# Supplementary Note: Single mutations in a nanobody against a SnoaL-like polyketide cyclase

The target is a SnoaL-like polyketide cyclase from Bacteroidales, and the binder is a nanobody.

Target sequence: MNTNRQLIEQFLQFINTGDAAIGKPIISDDVIFYAPTSPEPMKGFEGYMGVLAMMRGAMPDIQWKIEETISEGDKILVRYTMTGTQTQPLMGMPATGKKICVTAMNIYEFKDGKIIREHGLPDMFSLLMQLGVIPAPGQ

Starting nanobody sequence: QVQLVESGGGLVQAGGSLRLSCAASGFTSSIVVVAWYRQAPGKEREWVAAINIGTGSTKYADSVKGRFTISRDNAKNTVYLQMNSLKPEDTAVYYCYVIALDTYWGQGTQVTVSA

Predicted structure:
């Protein structure tokens, strides 16, 4: 059974490629995950793939980089830098051609060598400012 | 069907206060960010304030910071803009802008501040 740290490294390969063959062995079929746009927690590996495909579709060059991790018991908090270029519509926002570099913080929970839960919190204001949807704060 | 209804606009003397409301209905996805924009006659629409619905974090344009407060009532799916110490230059149509799975504009509410 892989360590939780090894699972996070393989998960990073999964999200950076969109390759279901990398993610499926390490993610529970019944994974629970939270997305900012969903009023209820979402379920299932197929649902997770759908959200990832939406992100990678809008930003085909999207990449996550692990900046730090904090581990306690069966949970790991990961701080990511997420980079990409918006070349297709995202959340009703037309393609801007702009590059983004945004922080996200995700908590992962593990059981029996698999990810069973993800709760993420992206820096939405930073994303919207970099896409030009809202202006950056003044001085 | 998604609907945004702004209210609370009107005529007020300089130094007065108004509270704008943006009531959202018909959403099947969570609202992520709500912003207020305003547009004065002959000018471009400008951003005023924004709130992250999930975290409660807020941002303000420099021209309104300290005078305006954006807030939320998630149970009512409503966002407010409390406008204090109003000035004639605050005269504009105020628009609610909602970011969810898609983006939406309200119809606008007129605010007029007399000298």
């Amino acid at each position: 059974m892989n360590t939780n740290r090894q699972l996070i490294e393989q998960f990073l390969q999964f999200i950076n490629t969109g390759d279901a063959a990398i993610g499926k062995p390490i993610i529970s079929d019944d994974v629970i995950f939270y997305a900012p746009t969903s009023p209820e927690p979402m379920k299932g590996f197929e649902g997770y793939m759908g959200v990832l495909a939406m992100m990678r579709g809008a930003m085909p060059d999207i990449q996550w980089k692990i900046e730090e991790t904090i581990s306690e018991g069966d949970k790991i908090l990961v701080r990511y830098t997420m980079t990409g270029t918006q070349t297709q519509p995202l959340m009703g926002m037309p393609a801007t051609g702009k590059k983004i570099c945004v922080t996200a913080m995700n908590i992962y929970e593990f059981k029996d060598g698999k990810i069973i839960r993800e709760h993420g919190l992206p820096d939405m204001f930073s994303l919207l400012m970099q896409l030009g949807v809202i202006p950056a704060p003044g001085q | 069907q998604v609907q945004l209804v702004e209210s609370g606009g009107g005529l007020v003397q300089a130094g007065g206060s108004l509270r704008l409301s943006c009531a959202a209905s018909g959403f099947t996805s969570s609202i992520v960010v709500v912003a207020w924009y305003r547009q004065a006659p002959g000018k471009e629409r400008e951003w005023v304030a924004a709130i992250n619905i999930g975290t409660g974090s807020t941002k303000y344009a420099d021209s309104v910071k300290g005078r305006f407060t954006i807030s939320r009532d998630n149970a009512k799916n409503t966002v407010y803009l409390q406008m204090n110490s109003l000035k004639p230059e605050d005269t504009a149509v105020y628009y609610c802008y909602v970011i969810a799975l898609d983006t939406y504009w309200g119809q606008g509410t007129q605010v007029t501040v007399s000298a």

All structures and binding outcomes described here come from computation; none has been measured at the bench. Residues are numbered sequentially along each chain as shown, not by an antibody scheme.

## Variant 1: N52→T

The first mutation, N52→T, falls in CDR2 of the starting design, which serves as the current lead. N52 of the nanobody lies against F125, an aromatic residue on a target helix. The mutation replaces an amide side chain with one carrying a hydroxyl and a methyl group.

This variant comes out behind in the prediction, by a plain margin, and the starting design stays in place. T52 still rests against F125, but the nanobody's V33, in CDR1, loses its own contact with that ring. The lost V33 contact may account for part of the drop, since the contact at position 52 itself survives.

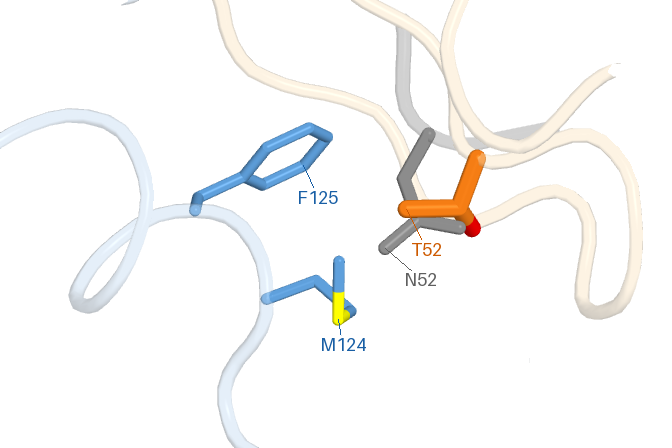
Close-up of N52→T, with the old side chain in gray, the new one in orange and target residues M124 and F125 in blue. These views use one predicted model apiece and draw its polar contacts as dashes; some don't hold up in repeat predictions, and the text doesn't count them.

## Variant 2: S30→G

Position 30 is in CDR1, beside the target loop that holds T37 and S38. In the current lead, S30 shares a backbone-to-backbone hydrogen bond with T37 and lies against that residue, while its side chain hydrogen-bonds to the backbone of S38. The mutation S30→G removes the side chain altogether.

Predicted binding is stronger, and clearly so; S30→G is carried forward into a new current lead. G30 keeps the backbone hydrogen bond with T37, while the side-chain contacts are gone, as is a contact between the nanobody's Y97 and the target's V133. The contact list therefore does not explain the gain. It suggests only that the serine side chain is dispensable here.

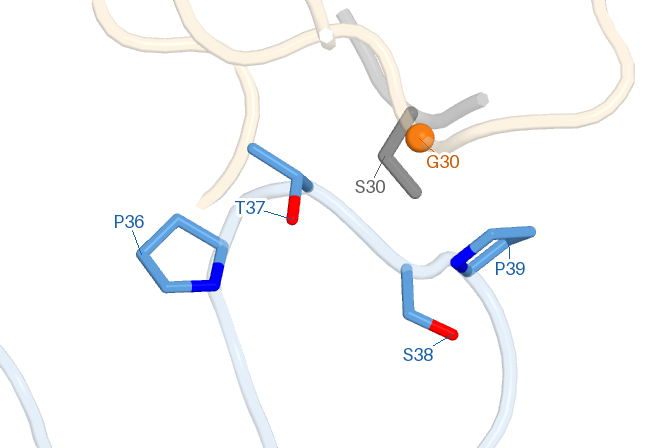
Close-up of S30→G beside target residues P36, T37, S38 and P39.

## Variant 3: S29→G

Next door in CDR1, S29 makes only light contact with T37 and P39 of the target. The mutation S29→G takes away its small polar side chain.

Computed binding is essentially unchanged, and the current lead keeps S29. G29 grazes the same two target residues as lightly as before. A side chain that contributed so little contact probably had little to lose.

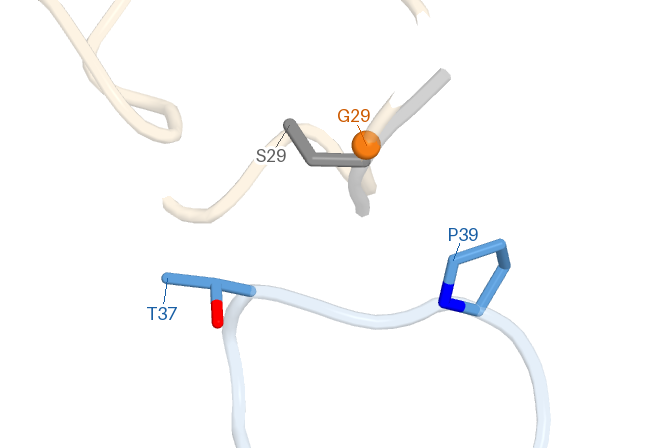
Close-up of S29→G beside target residues T37 and P39.

## Variant 4: D102→L

This mutation moves to CDR3, where D102 sits near the target loop containing M91 and G92 and has only slight contact with both. D102→L exchanges a small, acidic side chain for a greasy one.

The variant ranks far lower than the current lead, and the mutation is dropped. L102 touches M91 and G92 no more firmly than the aspartate did, and the neighboring T103 of the nanobody loses its contact with G92. A likely reason is that this position suits a polar side chain better than a greasy one, with the disturbance at T103 adding to the cost.

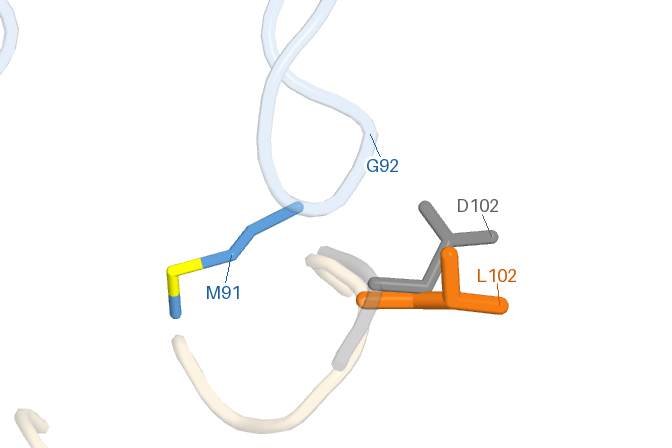
Close-up of D102→L beside target residues M91 and G92.

## Variant 5: V32→L

V32, in CDR1, is one of the more buried contact points: in the current lead it nestles against P36, T37, M91 and M124 of the target. V32→L keeps the side chain nonpolar but makes it larger.

Predicted binding is much weaker, so V32 remains. L32 still meets P36, T37 and M91 but no longer reaches M124, while the nanobody's K59 picks up a contact with M129 that does not make up the difference. The extra bulk probably fits this site less well than valine does.

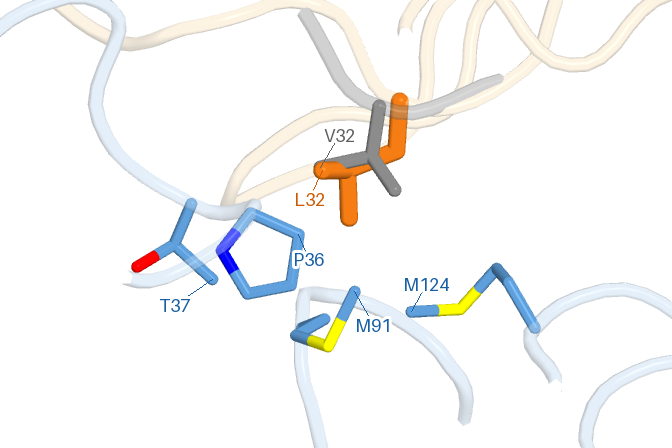
Close-up of V32→L among target residues P36, T37, M91 and M124.

## Variant 6: T103→S

Back in CDR3, T103 of the current lead rests against G92 of the target. The mutation T103→S removes one methyl group and retains the hydroxyl.

This variant scores plainly above the current lead and replaces it, so the nanobody now carries both S30→G and T103→S. S103 stays against G92 and adds two modelled hydrogen bonds with M91: one between the two backbones, and one from the serine side chain to the M91 backbone. The smaller side chain may allow a closer approach to the loop while still offering a hydroxyl to bond with.

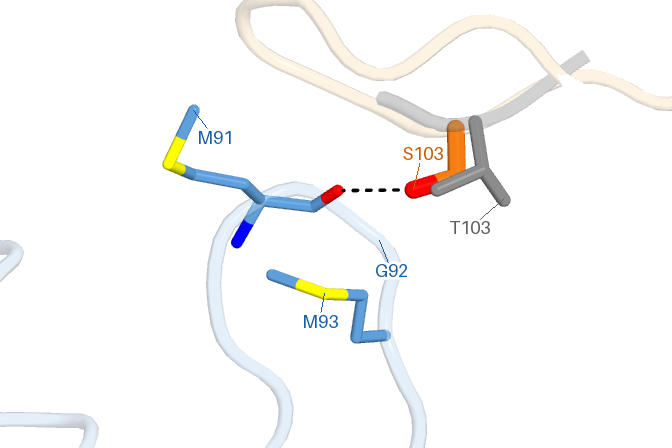
Close-up of T103→S beside target residues M91, G92 and M93.

## Variant 7: Y97→I

Y97 lies in CDR3 and, in the current lead, has only loose contact with M93 and V133 of the target. Y97→I substitutes a smaller, purely aliphatic side chain for an aromatic one with a hydroxyl.

Computed binding goes down sharply, and the tyrosine is retained. I97 has no lasting contact with the target, and the nanobody's I99 loses its hold on M93. Since Y97 touched the target so lightly, its direct contacts alone hardly explain a fall of this size; the aromatic ring may also help support its neighbors in CDR3.

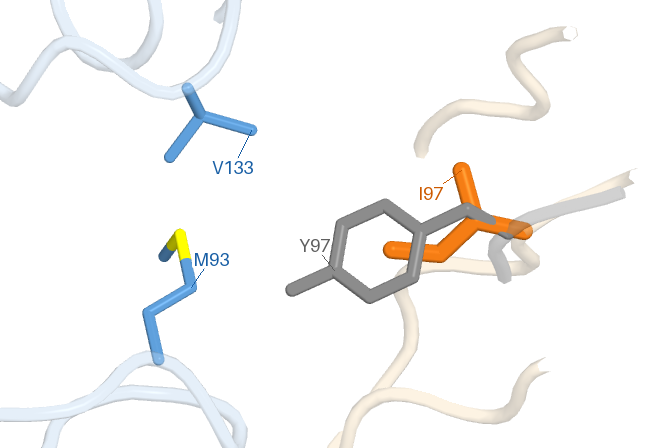
Close-up of Y97→I beside target residues M93 and V133.

## Variant 8: S103→H

Position 103 is revisited, now starting from serine. S103 holds M91 through the backbone and side-chain hydrogen bonds described above and lies against G92. S103→H installs a much larger, ring-shaped polar side chain.

The variant comes out far behind in the prediction, and S103 is kept. The H103 side chain hydrogen-bonds to the backbone of G92 and leans on G92 and M93, and Y97 regains contact with V133. In exchange, both hydrogen bonds with M91 vanish, and I99 lets go of M91 and M93. Histidine's size is the probable problem, as it still forms a polar contact of its own.

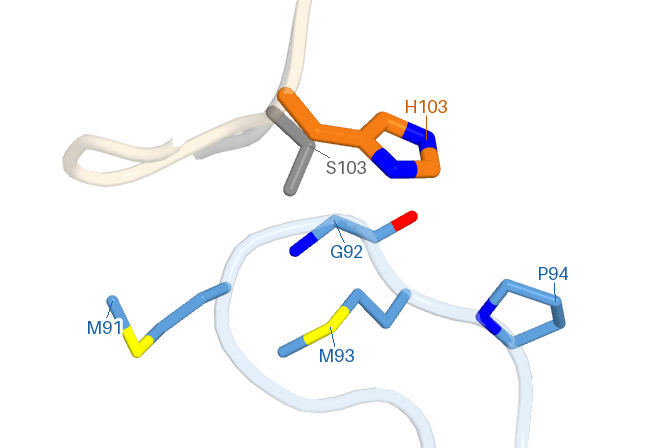
Close-up of S103→H beside target residues M91, G92, M93 and P94.

## Variant 9: D102→N

D102 still makes only slight contact with M91 and G92 in the current lead. The mutation D102→N removes the negative charge while keeping the size and polarity nearly the same.

The prediction places this variant level with the current lead, which continues unaltered. N102 touches the same two target residues just as lightly. The charge itself therefore seems unimportant here, whereas the large loss with leucine fits a preference for a polar side chain.

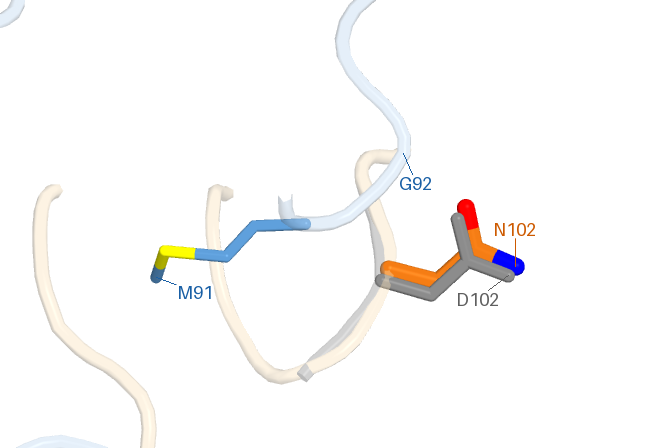
Close-up of D102→N beside target residues M91 and G92.

## Variant 10: G30→D

In the current lead, G30 in CDR1 offers the target a single backbone hydrogen bond with T37. The mutation G30→D adds an acidic side chain at this position.

Predicted binding is weaker by a plain margin, and glycine stays. The hydrogen bond with T37 persists, D30 also settles against T37, S38 and P39, and the nanobody's S29 gains contact with T37. More contact thus accompanies a poorer score, which the contacts cannot explain. One possibility is that the added negative charge finds no opposite charge among the target residues it meets.

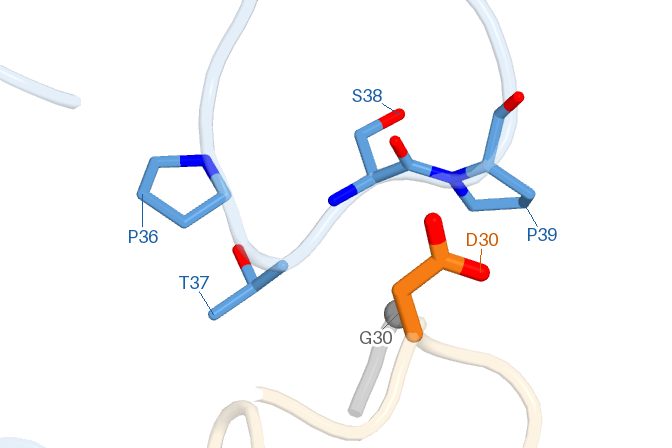
Close-up of G30→D beside target residues P36, T37, S38 and P39.

## Variant 11: S103→G

Here the mutation is S103→G, which strips the side chain from the CDR3 residue that hydrogen-bonds with M91 and lies against G92.

This variant ranks far below the current lead, and S103 is retained. G103 only skims M91 and G92, with both hydrogen bonds to M91 gone. I99 also loses M93, although Y97 now meets V133 and the D102 side chain hydrogen-bonds to the G92 backbone. The absence of the serine hydroxyl is a likely cause, because glycine has nothing to put in its place.

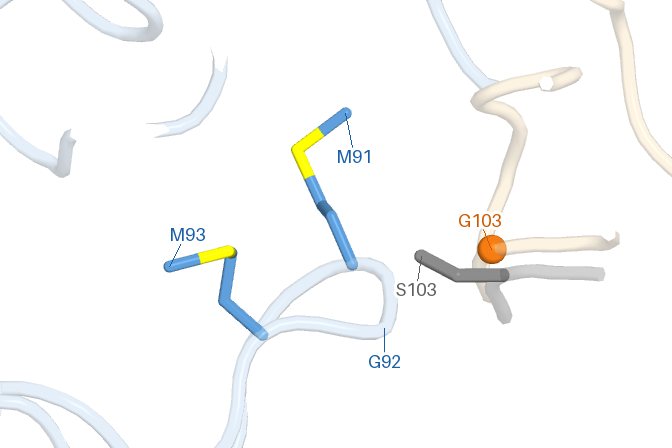
Close-up of S103→G beside target residues M91, G92 and M93.

## Variant 12: N52→Y

N52 in CDR2 again lies against F125 of the target. N52→Y brings in a far bulkier aromatic side chain.

The score falls far below that of the current lead, and N52 is kept. The model does not settle on a trustworthy placement for this variant, so no new contacts can be read from it. Tyrosine may simply be too large for the space beside F125.

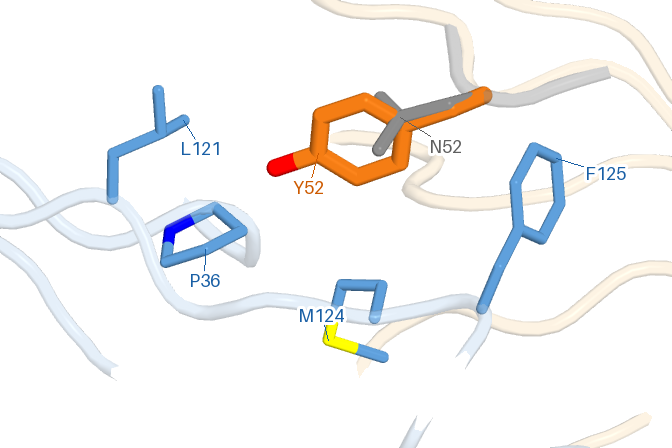
Close-up of N52→Y, laid onto the earlier design's pose, with target residues P36, L121, M124 and F125.

## Variant 13: L101→S

L101 in CDR3 lies against T37 of the target. L101→S replaces a large nonpolar side chain with a small polar one.

Computed binding holds steady, and the current lead is left as it is. S101 gives up T37 and makes only faint contact with M91 and G92. The leucine's contact with T37, a polar residue, probably contributes little to the score.

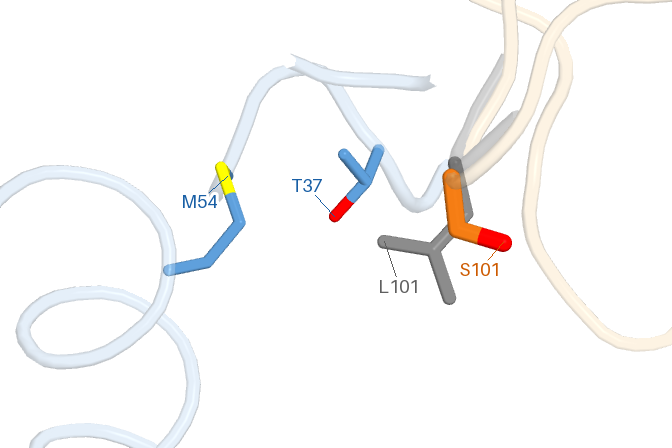
Close-up of L101→S beside target residues T37 and M54.

## Variant 14: A50→G

A50, in CDR2, rests its methyl group against F125 of the target. A50→G deletes that methyl.

Predicted binding is much weaker, and the alanine remains. G50 merely grazes F125, and V33 loses its contact with the same ring. Losing a small nonpolar contact with an aromatic residue, together with V33's, is a plausible reason.

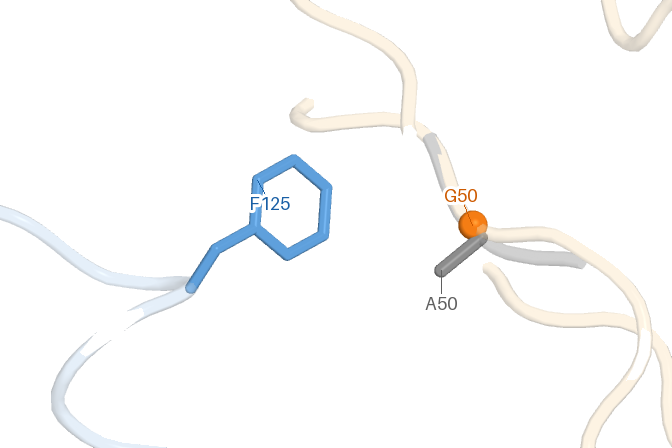
Close-up of A50→G beside target residue F125.

## Variant 15: A50→M

The same CDR2 alanine, still against F125, is now enlarged. A50→M supplies a long, flexible nonpolar side chain.

The variant comes out far behind in the prediction, so A50 stays in the current lead. No dependable placement emerges, and M50's contacts cannot be described. Methionine is nonpolar like alanine, so its size is the likelier fault.

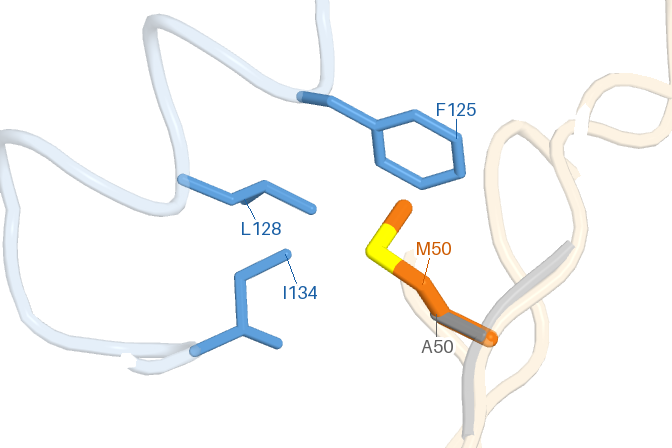
Close-up of A50→M, laid onto the earlier design's pose, with target residues F125, L128 and I134.

## Variant 16: I51→P

I51 lies between two CDR2 contact residues but has only a passing touch with F125 itself. I51→P introduces a side chain that is tied back to its own backbone in a ring.

Computed binding drops by a large margin, and I51 is kept. The modelled complex is too uncertain to yield any contacts. Proline's rigidity may disturb the local backbone, which would matter more than the slight contact lost.

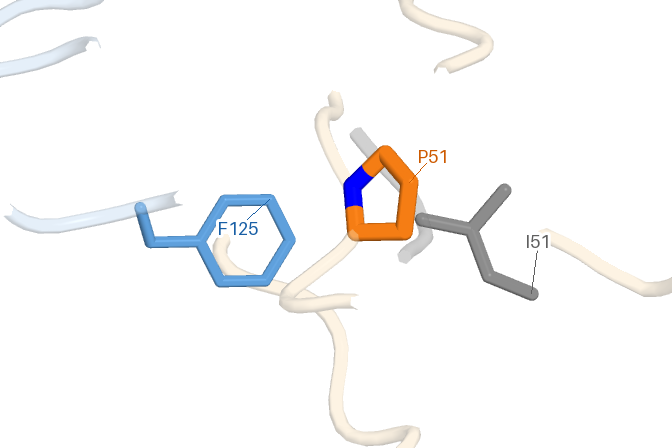
Close-up of I51→P, laid onto the earlier design's pose, with target residue F125.

## Variant 17: V32→P

The last mutation, V32→P, returns to CDR1, where V32 nestles against P36, T37, M91 and M124 of the target.

This variant scores far below the current lead, which is therefore unchanged. The model again offers no reliable placement, so P32 cannot be assigned any contacts. Proline is nonpolar, as valine is, so the stiffness of its ring is a more likely culprit than its polarity.

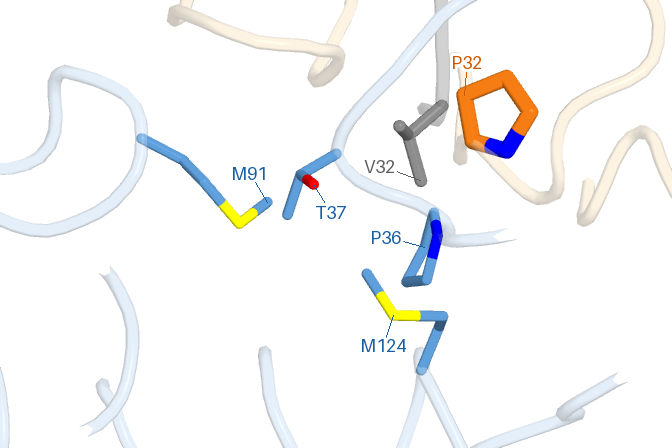
Close-up of V32→P beside target residues P36, T37, M91 and M124.

## The final design

The overall best design is the starting nanobody with two mutations, S30→G and T103→S. It ranks far above the starting design, and its modelled interface is a confident one.

Final nanobody sequence: QVQLVESGGGLVQAGGSLRLSCAASGFTSGIVVVAWYRQAPGKEREWVAAINIGTGSTKYADSVKGRFTISRDNAKNTVYLQMNSLKPEDTAVYYCYVIALDSYWGQGTQVTVSA

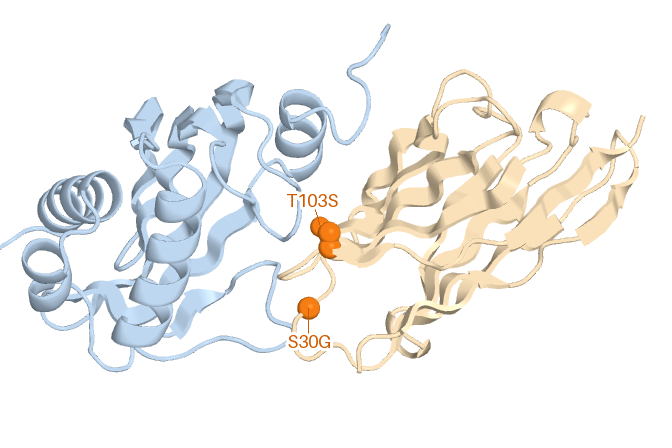
The whole final complex, with the target in pale blue, the nanobody in pale orange and the side chains that differ from the start as orange spheres.

## What this target wants from a binder

The predictions favor a compact, mostly nonpolar surface against the target's helical residues F125 and M124, with small polar groups facing the loop at M91 and G92.

Around F125, small side chains do best. Position 50 favors alanine: glycine gives up contact, and methionine appears too large. Position 52 favors asparagine over threonine and, by a wider margin, over tyrosine. At position 32, valine suits the pocket formed by P36, T37, M91 and M124 better than leucine or proline. Proline is also predicted to be costly at position 51.

Along the M91–G92 loop, position 103 favors serine, which is small and carries a hydroxyl. Threonine ranks lower, and glycine and histidine much lower. Position 102 accepts aspartate or asparagine but not leucine, which points to polarity rather than charge. Position 97 favors tyrosine over isoleucine, for reasons the contacts only partly show.

Near T37, glycine at position 30 ranks above both serine and aspartate, even though each of those touches more of the target. Added contact is thus no guarantee of a better score. Positions 29 and 101 tolerate the changes tried there and look like places where other properties could be adjusted.

Several other nanobody residues support the final modelled interface but were never varied: V33 against F125 and L128, Y37 bonded to the V133 backbone, W47 against I134 and P135, K59 against F125 and M129, and I99 against M91, M93 and L128. Keeping them is the cautious choice, though their individual importance remains untested.